The target is a 3-hydroxyisobutyrate dehydrogenase-like NAD-binding domain-containing protein. The site considered here spans several helices, a short strand and neighbouring loops. All structures and binding effects below are model predictions, not experimental findings.

Target sequence: MAGGLADDLERVRPTLSRMGATLIHTGAVGSAHAMKALNNYVYAAGLLAASEAMLIAQGMDLDPAIFTQVLNASSGRNVATETKLAQFIVPRTFNGGFALALMAKDLRTADNLQQLSGVPAPQLSLCTGLWQRALQALPAAADNTEIYRYLETRHDVG

Starting minibinder, 76 residues: GIPLDLEMILRAKIKKKDEDGKEEYSQDYEVEVDDEDELEDAVDNLKDKQEEFVAKYGDDDDDDDIEVKFTVLVSV

Here is the predicted structure of the unmutated complex.
Amino acid sequence: MAGGLADDLERVRPTLSRMGATLIHTGAVGSAHAMKALNNYVYAAGLLAASEAMLIAQGMDLDPAIFTQVLNASSGRNVATETKLAQFIVPRTFNGGFALALMAKDLRTADNLQQLSGVPAPQLSLCTGLWQRALQALPAAADNTEIYRYLETRHDVG
Amino acid sequence: GIPLDLEMILRAKIKKKDEDGKEEYSQDYEVEVDDEDELEDAVDNLKDKQEEFVAKYGDDDDDDDIEVKFTVLVSV
């Protein structure tokens, strides 16, 4: 087992060294994809929560740029509040660089892990469904930050 | 290319910090690879994305305030 990984890593090491990457061995076959899917679920749920919070804040006549600052100075901070709200959502450019379709695919992968693991995750189930509905409603090339536009023009919250 | 016996997921986080050390701009990229030829192309593409980011957000003086972190998740 360990010898096979060491041989494969040695073969690819020159290529990986070109970018100075941090290498994390996640485990057996499939574990990297599982961790990727779960990581992307955590991000997607955070973006969803940040988007809903922003829409509520706007409905309360709170300034979106100031609310972003509050989130990032407080415990509501996450990758989406730090990297997507000010850059792509508040200015409404929606070009974050990762396709909504790829996010929806990763969420389906993460959702399937409930069955494989025997661990139910109700929030993951709800998140996967919402992102799938957004995928059906938006253009095929939509960016993941366009989940905000889906929520803004859809009434899934009711 | 020659099939690899492992799964790789390459990630790049490229960011620029402001003078207070807070993240001002950032981009995240990710690509799945299970073929050595795909690995070379993926690395080239991520390096191109880094160059594009530097061109768009780099300062006049230099690009020392731009950080890139590459991570590879590997499973066998």
């Amino acid at each position: 087992m360990a010898g096979g990984l060491a041989d494969d890593l040695e073969r690819v090491r020159p290529t990986l060294s070109r970018m100075g990457a941090t290498l994390i061995h996640t485990g057996a076959v499939g574990s990297a994809h599982a961790m990727k899917a779960l990581n992307n679920y955590v991000y997607a749920a955070g973006l969803l929560a940040a988007s809903e919070a922003m829409l509520i804040a706007q409905g309360m006549d709170l300034d979106p740029a100031i609310f972003t600052q509050v989130l990032n100075a407080s415990s509501g901070r996450n990758v989406a509040t730090e990297t997507k709200l000010a850059q792509f959502i508040v200015p409404r450019t929606f070009n974050g660089g990762f396709a909504l379709a790829l996010m929806a695919k990763d969420l389906r992968t993460a959702d399937n892990l409930q069955q494989l693991s025997g661990v139910p995750a109700p929030q993951l189930s709800l998140c996967t469904g919402l992102w799938q509905r957004a995928l059906q409603a938006l253009p095929a090339a939509a960016d993941n930050t366009e989940i905000y536009r889906y929520l803004e023009t859809r009434h899934d919250v009711g | 290319g020659i099939p690899l016996d492992l799964e790789m997921i390459l990630r790049a986080k490229i960011k620029k910090k402001d003078e207070d050390g807070k993240e001002e701009y950032s981009q995240d990229y990710e690509v799945e690879v299970d073929d050595e030829d795909e690995l070379e192309d993926a690395v080239d593409n991520l390096k191109d994305k880094q160059e594009e980011f530097v061109a768009k957000y780099g300062d006049d003086d230099d690009d020392d305030d731009i950080e890139v972190k590459f991570t590879v998740l590997v499973s066998v």

Each variant is made from the best design so far, called the parent, and compared with it. Mutations always refer to the binder.

What happens with V43I in the helix and L73V in the third strand?

Result: The variant underperforms in silico and is dropped. One hydrophobic side chain grows and the other shrinks, but neither design can be placed reliably on the target, so contacts cannot explain the difference.

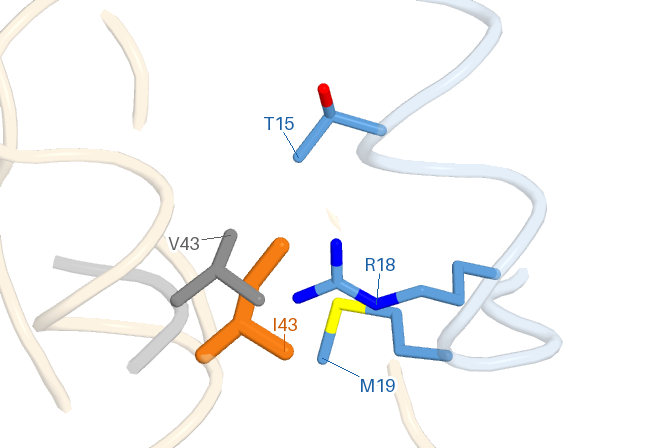
V43I near target Thr15, Arg18 and Met19, with the old side chain gray, the new one orange and target residues blue. Each close-up shows one of several predicted models, with close polar atoms joined by dashes; the discussion ignores those that don't recur across predictions.

How does R11K, in the first strand, affect the design?

Result: Predicted affinity is essentially unchanged. Lysine preserves the positive charge, and the binder's placement stays uncertain. The starting design remains the parent.

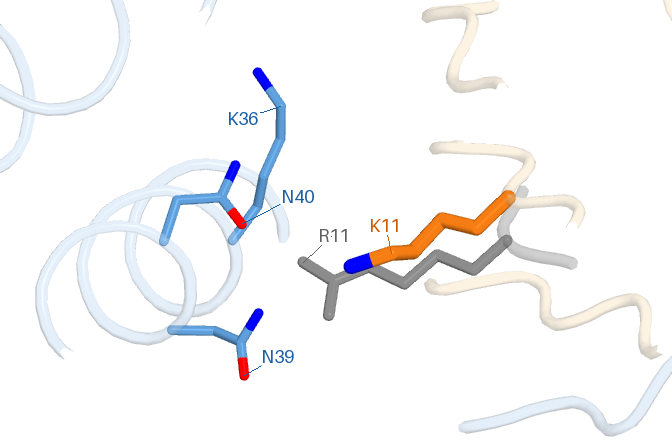
R11K beside target Lys36, Asn39 and Asn40.

What follows from I2G in the N-terminal loop together with E36S in the helix?

Result: The pair is predicted to be harmless, but brings no gain and is not kept. Removing a hydrophobic side chain and a negative charge still yields no dependable binding geometry.

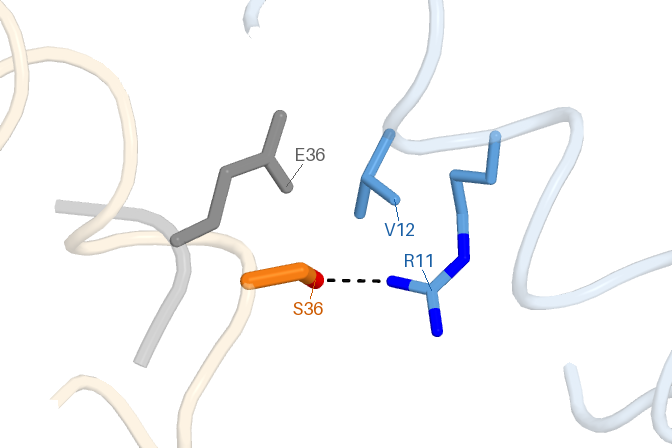
E36S with target Arg11 and Val12.

What does V76N do at the binder's C-terminus?

Result: Predicted affinity increases greatly, and this variant becomes the parent. The binder now takes a defined position. Its Asn76 rests against target Leu5, hydrogen-bonds to His25, and makes backbone-to-backbone hydrogen bonds with Gly27 and Val29. An amide can form side-chain hydrogen bonds that valine cannot, which plausibly secures the chain end beside this target loop.

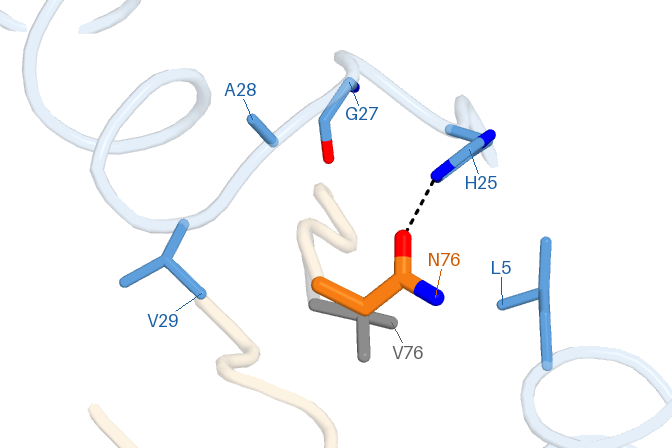
V76N among target Leu5, His25, Gly27, Ala28 and Val29.

How does the binder fare with E23V in a loop and L39A in the helix?

Result: It is level with the parent by the score and is not kept. Binder Glu23 only grazes target Thr83 and Gln87, whereas valine packs against Thr83. Binder Leu39 covers target Val12, Thr15 and Leu16, while alanine hardly reaches Thr15. Gains, including new packing by the binder's N-terminal loop, may offset that loss.

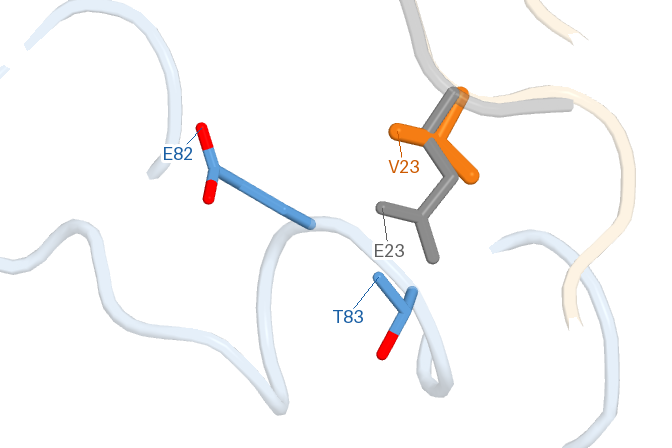
E23V near target Glu82 and Thr83, with the old binder laid onto the new pose.

What if L6G in the N-terminal loop is combined with E30Q in the second strand?

Result: Predicted affinity decreases sharply, so the parent stays. In the parent, Leu6 lies against target Asp8 and Glu30 forms a salt bridge with target Lys36. The variant has no reliable placement, and this comparison alone cannot divide the loss between the mutations.

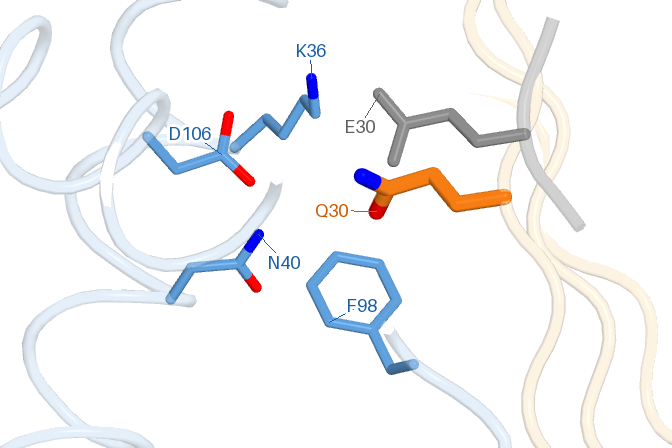
E30Q with target Lys36, Asn40, Phe98 and Asp106.

What does E30Q do by itself?

Result: It is predicted to be harmful, though less so than the pair, and is dropped. Binder Gln30 hydrogen-bonds to target Lys36, replacing glutamate's packing and salt bridge. In this parent, that attraction apparently outweighs the cost of lying near the target's negatively charged Asp106.

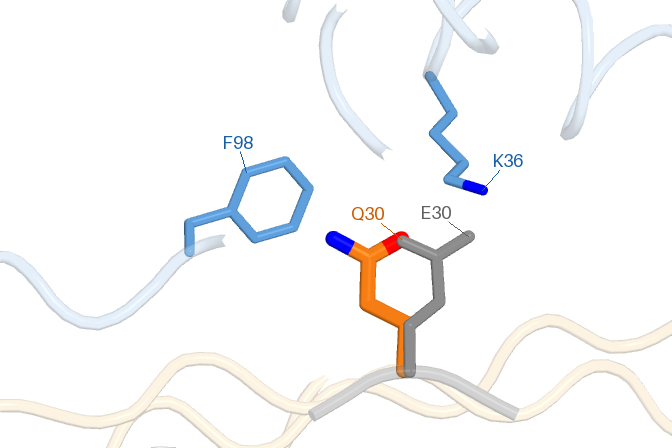
E30Q beside target Lys36 and Phe98.

How do the loop mutations L6R and E23D perform together?

Result: The variant is inferior by the score and is set aside. Binder Arg6 packs against target Leu5 and Asp8 and forms a salt bridge with the latter, but binder Asp23 sits near the like-charged target Glu82. Other contacts shift both ways, with binder Leu4 leaving target Val12 and binder Val43 leaving target Thr15. Repulsion or rearranged packing may outweigh the new salt bridge.

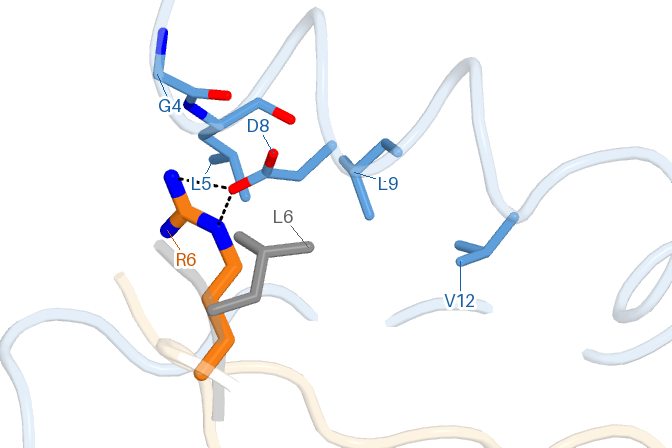
L6R among target Leu5, Asp8, Leu9 and Val12.

What is the effect of L6G alone?

Result: Predicted affinity decreases, and binder Leu6 is retained. Glycine trades leucine's packing against target Asp8 for a backbone hydrogen bond. Some contacts appear elsewhere, but the binder's helix loses packing with target Thr15, Leu16 and Arg18. Leucine may help seat the binder in a way that flexible glycine does not.

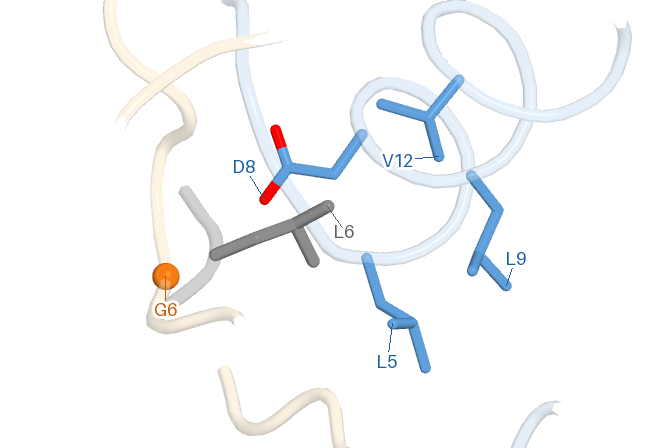
L6G with target Leu5, Asp8, Leu9 and Val12.

What happens when L6G is paired with L39A in the helix?

Result: This variant underperforms in silico and is discarded. Binder Gly6 has no lasting target contact, and Ala39 merely brushes target Val12. New packing by the binder's third strand, against target Leu9 and Leu23, seems not to compensate. Since L6G alone is already unfavorable, the cost of L39A remains unclear.

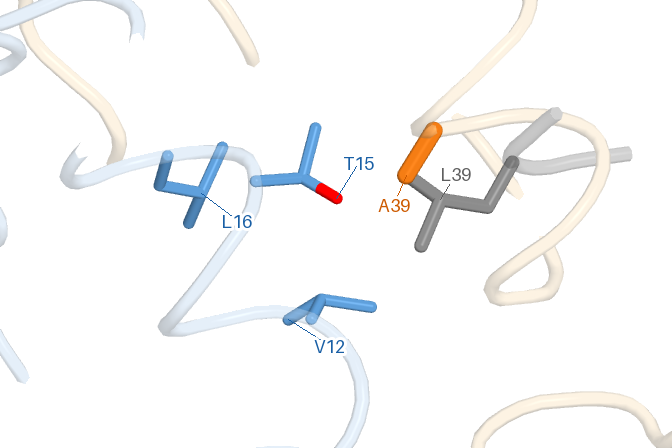
L39A facing target Val12, Thr15 and Leu16.

How does the design respond to K22F in a loop?

Result: Predicted affinity holds steady, and the parent stays. Binder Lys22 has no persistent partner, and phenylalanine only skims target Asn72. The position probably lies too far toward the edge to bury an aromatic ring.

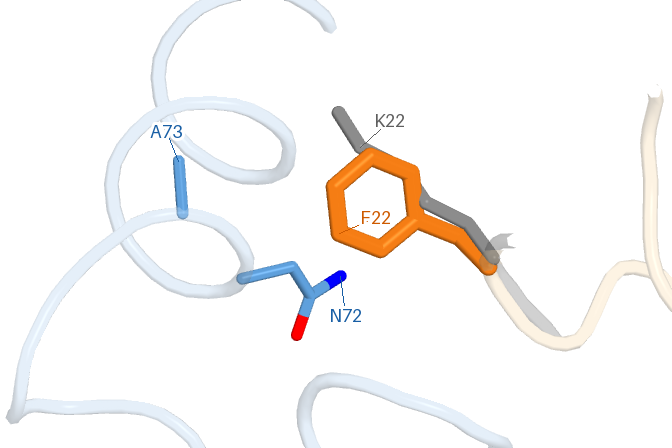
K22F near target Asn72 and Ala73, with the old binder laid onto the new pose.

What comes of L4I in the N-terminal loop with L10A in the first strand?

Result: The pair is predicted to be very harmful and is rejected. The parent's Leu4 packs against target Val12 and its Leu10 against target Met19, whereas the variant cannot be positioned with confidence. Reshaping one leucine and truncating the other may spoil the hydrophobic fit, although neither effect is isolated.

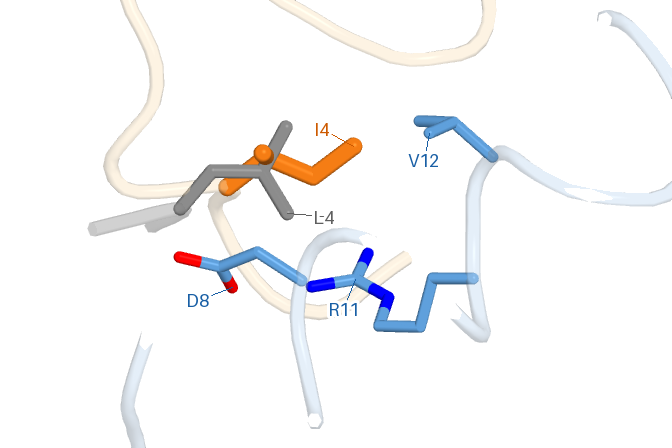
L4I beside target Asp8, Arg11 and Val12.

What does V43E do in the helix?

Result: It is predicted to be harmless, without a gain, and is not adopted. Binder Val43 contacts target Thr15, Arg18 and Met19. Glutamate keeps the Met19 packing and forms a salt bridge with Arg18, but binder Asp44 loses its own bridge to that arginine. One ion pair seems simply to replace another.

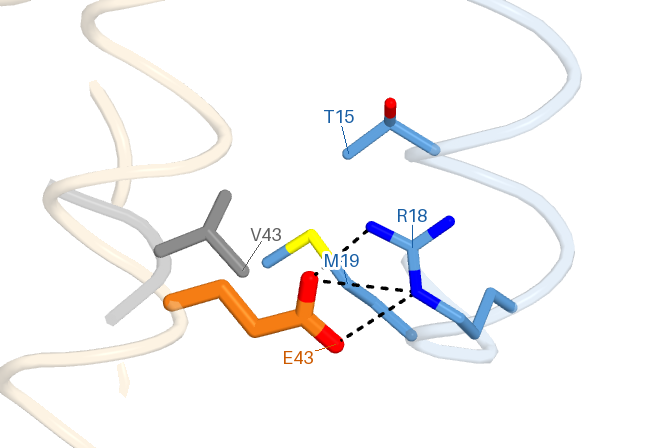
V43E near target Thr15, Arg18 and Met19, with the old binder laid onto the new pose.

How do I9A in the first strand and D28N in the second affect the design?

Result: The variant is far inferior by the score and is dropped, having lost its defined placement. In the parent, Ile9 sits against target Ala32, His33 and Lys36, while Asp28 only grazes target Gly97. Lost isoleucine packing is a plausible cause, but the paired mutations cannot establish it.

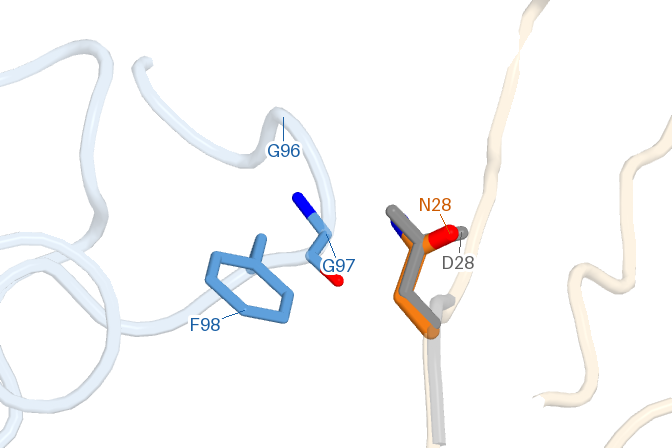
D28N near target Gly96, Gly97 and Phe98, with the variant laid onto the earlier design's pose.

What about R11F in the first strand with Y25H in the second?

Result: The variant outperforms the parent in silico and replaces it. Binder Arg11 scarcely reaches target Asn39 and Asn40, whereas Phe11 packs against target Lys36. A ring may suit lysine's hydrocarbon stem better than another positive side chain does. Binder His25 brushes target Gln87, where tyrosine has no steady contact, and binder Ser26 gains a hydrogen bond to Gln87. The credit belongs to the pair.

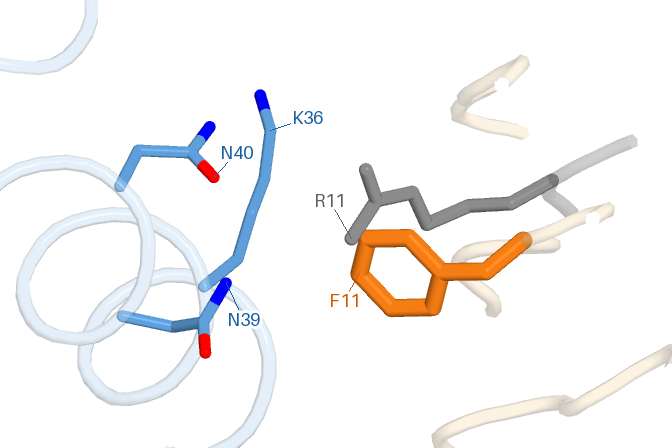
R11F with target Lys36, Asn39 and Asn40.

What is the effect of D28E in the second strand?

Result: Predicted affinity stays about the same, so the parent is retained. Its Asp28 now forms a salt bridge with target Lys84, and glutamate does likewise. The extra length appears to add nothing.

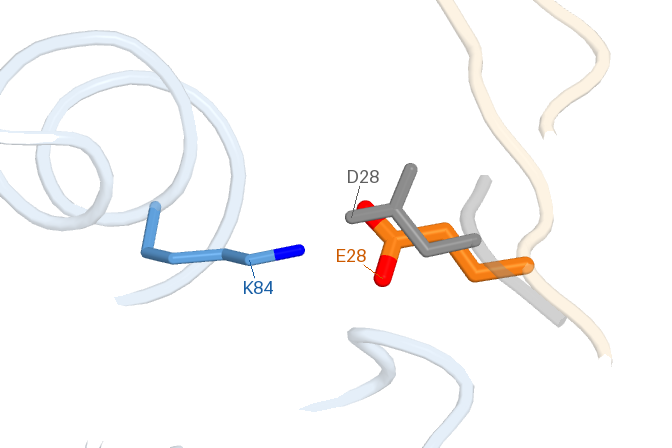
D28E beside target Lys84.

How does this parent respond to E23V in a loop together with E30Q in the second strand?

Result: The pair is predicted to be helpful and is carried forward. Binder Val23 keeps the packing against target Thr83 but gives up a hydrogen bond to Gln87. Binder Gln30 still packs against target Lys36 and hydrogen-bonds to Asn40, losing the salt bridge and Phe98 contact along with the repulsion from Asp106. Binder Ser26, Thr71 and Leu73 gain packing with target Thr83, Ile24 and Ala32, respectively.

E30Q alone is unfavorable in the earlier parent, so context seems to matter. With binder Phe11 now against target Lys36, the salt bridge may be more dispensable, but neither mutation can be credited separately.

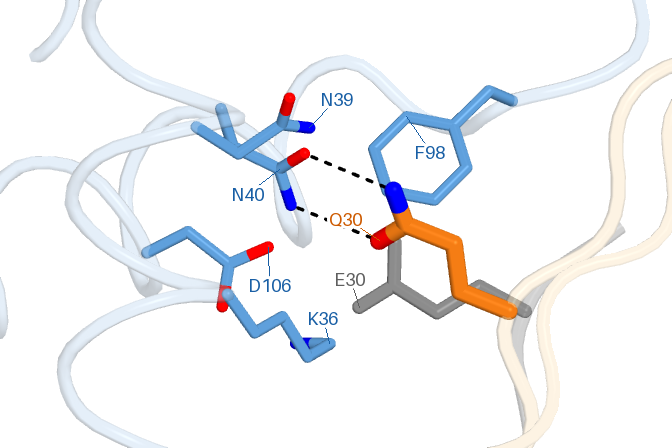
E30Q among target Lys36, Asn39, Asn40, Phe98 and Asp106.

What do the loop mutations D5N and K22F do together?

Result: The variant matches the parent in silico and is not kept. Binder Asn5 preserves the backbone hydrogen bond to target Asp8 while removing a like charge, and binder Phe22 only skims target Gln69 and Asn72. Neither side chain appears to matter much.

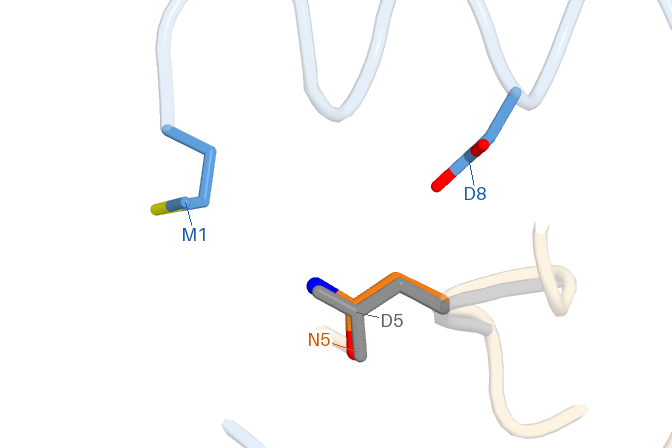
D5N near target Met1 and Asp8.

What follows from V43A in the helix and F70L in the third strand?

Result: Predicted affinity decreases, and the parent stays. Binder Leu70 retains phenylalanine's packing with target Met19 and Ala21 and its backbone pairing with Thr22. Binder Ala43 keeps target Met19 but loses Thr15 and Arg18. Binder Glu40 picks up polar contacts with those residues, while binder Asp44 loses its salt bridge and binder Leu10 leaves target Met19. Thinner packing around this target helix is a likely cause, and either mutation could contribute.

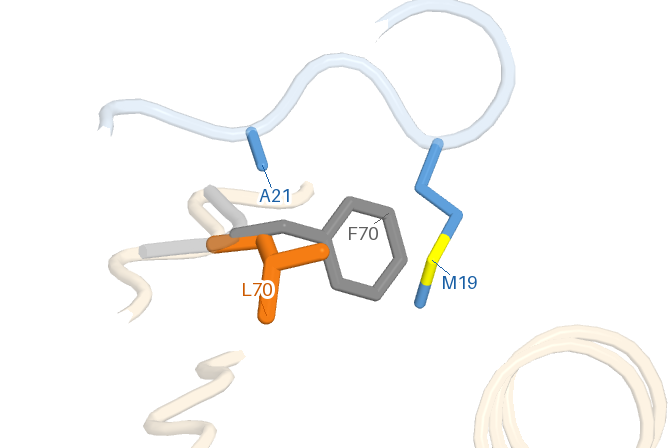
F70L beside target Met19 and Ala21.

The best design overall carries R11F, E23V, Y25H, E30Q and V76N. It is far superior to the start by the score, and its interface is predicted with confidence.

Final sequence: GIPLDLEMILFAKIKKKDEDGKVEHSQDYQVEVDDEDELEDAVDNLKDKQEEFVAKYGDDDDDDDIEVKFTVLVSN

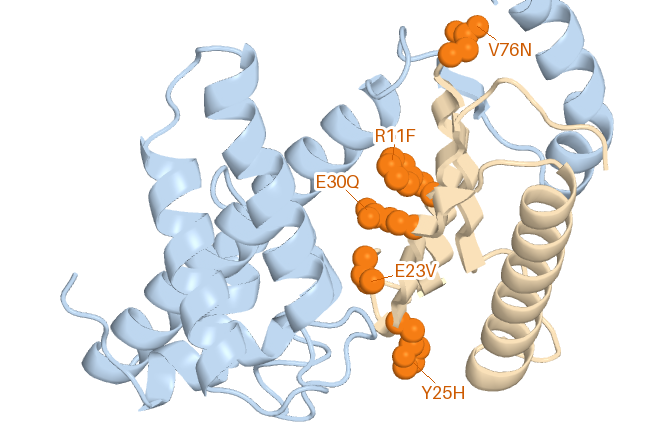
The whole final complex, with the target pale blue, the binder pale orange and side chains that differ from the start as orange spheres.

The predictions favor a binder that pairs with the target's strand and ends in a polar anchor. Binder Phe70, Val72 and Val74 hydrogen-bond along the backbone of target Thr22, Ile24 and Thr26 while supplying hydrophobic packing. Binder Asn76, the only mutation shown to help on its own, engages target His25 and the following loop.

They also favor substantial hydrophobic side chains against the target's helices. Binder Leu4, Leu6, Leu10, Leu39 and Val43 cover the target from Asp8 to Met19, flanked by salt bridges from binder Glu36 and Asp44 to target Arg11 and Arg18. Position 43 also tolerates glutamate. Around target Lys36, the preferred binder combination is nonpolar Ile9 and Phe11, acidic Glu32 and a hydrogen-bonding residue at 30, where glutamine is favored only in the design that also carries Phe11, Val23 and His25.

The changes to avoid, by these predictions, are glycine at binder position 6 and the pairs L4I with L10A, I9A with D28N, V43A with F70L, and L6R with E23D, all of which sacrifice hydrophobic side-chain bulk at the interface. The substitutions tried at binder positions 5 and 22 offer little, and a new salt bridge does not by itself ensure higher predicted affinity.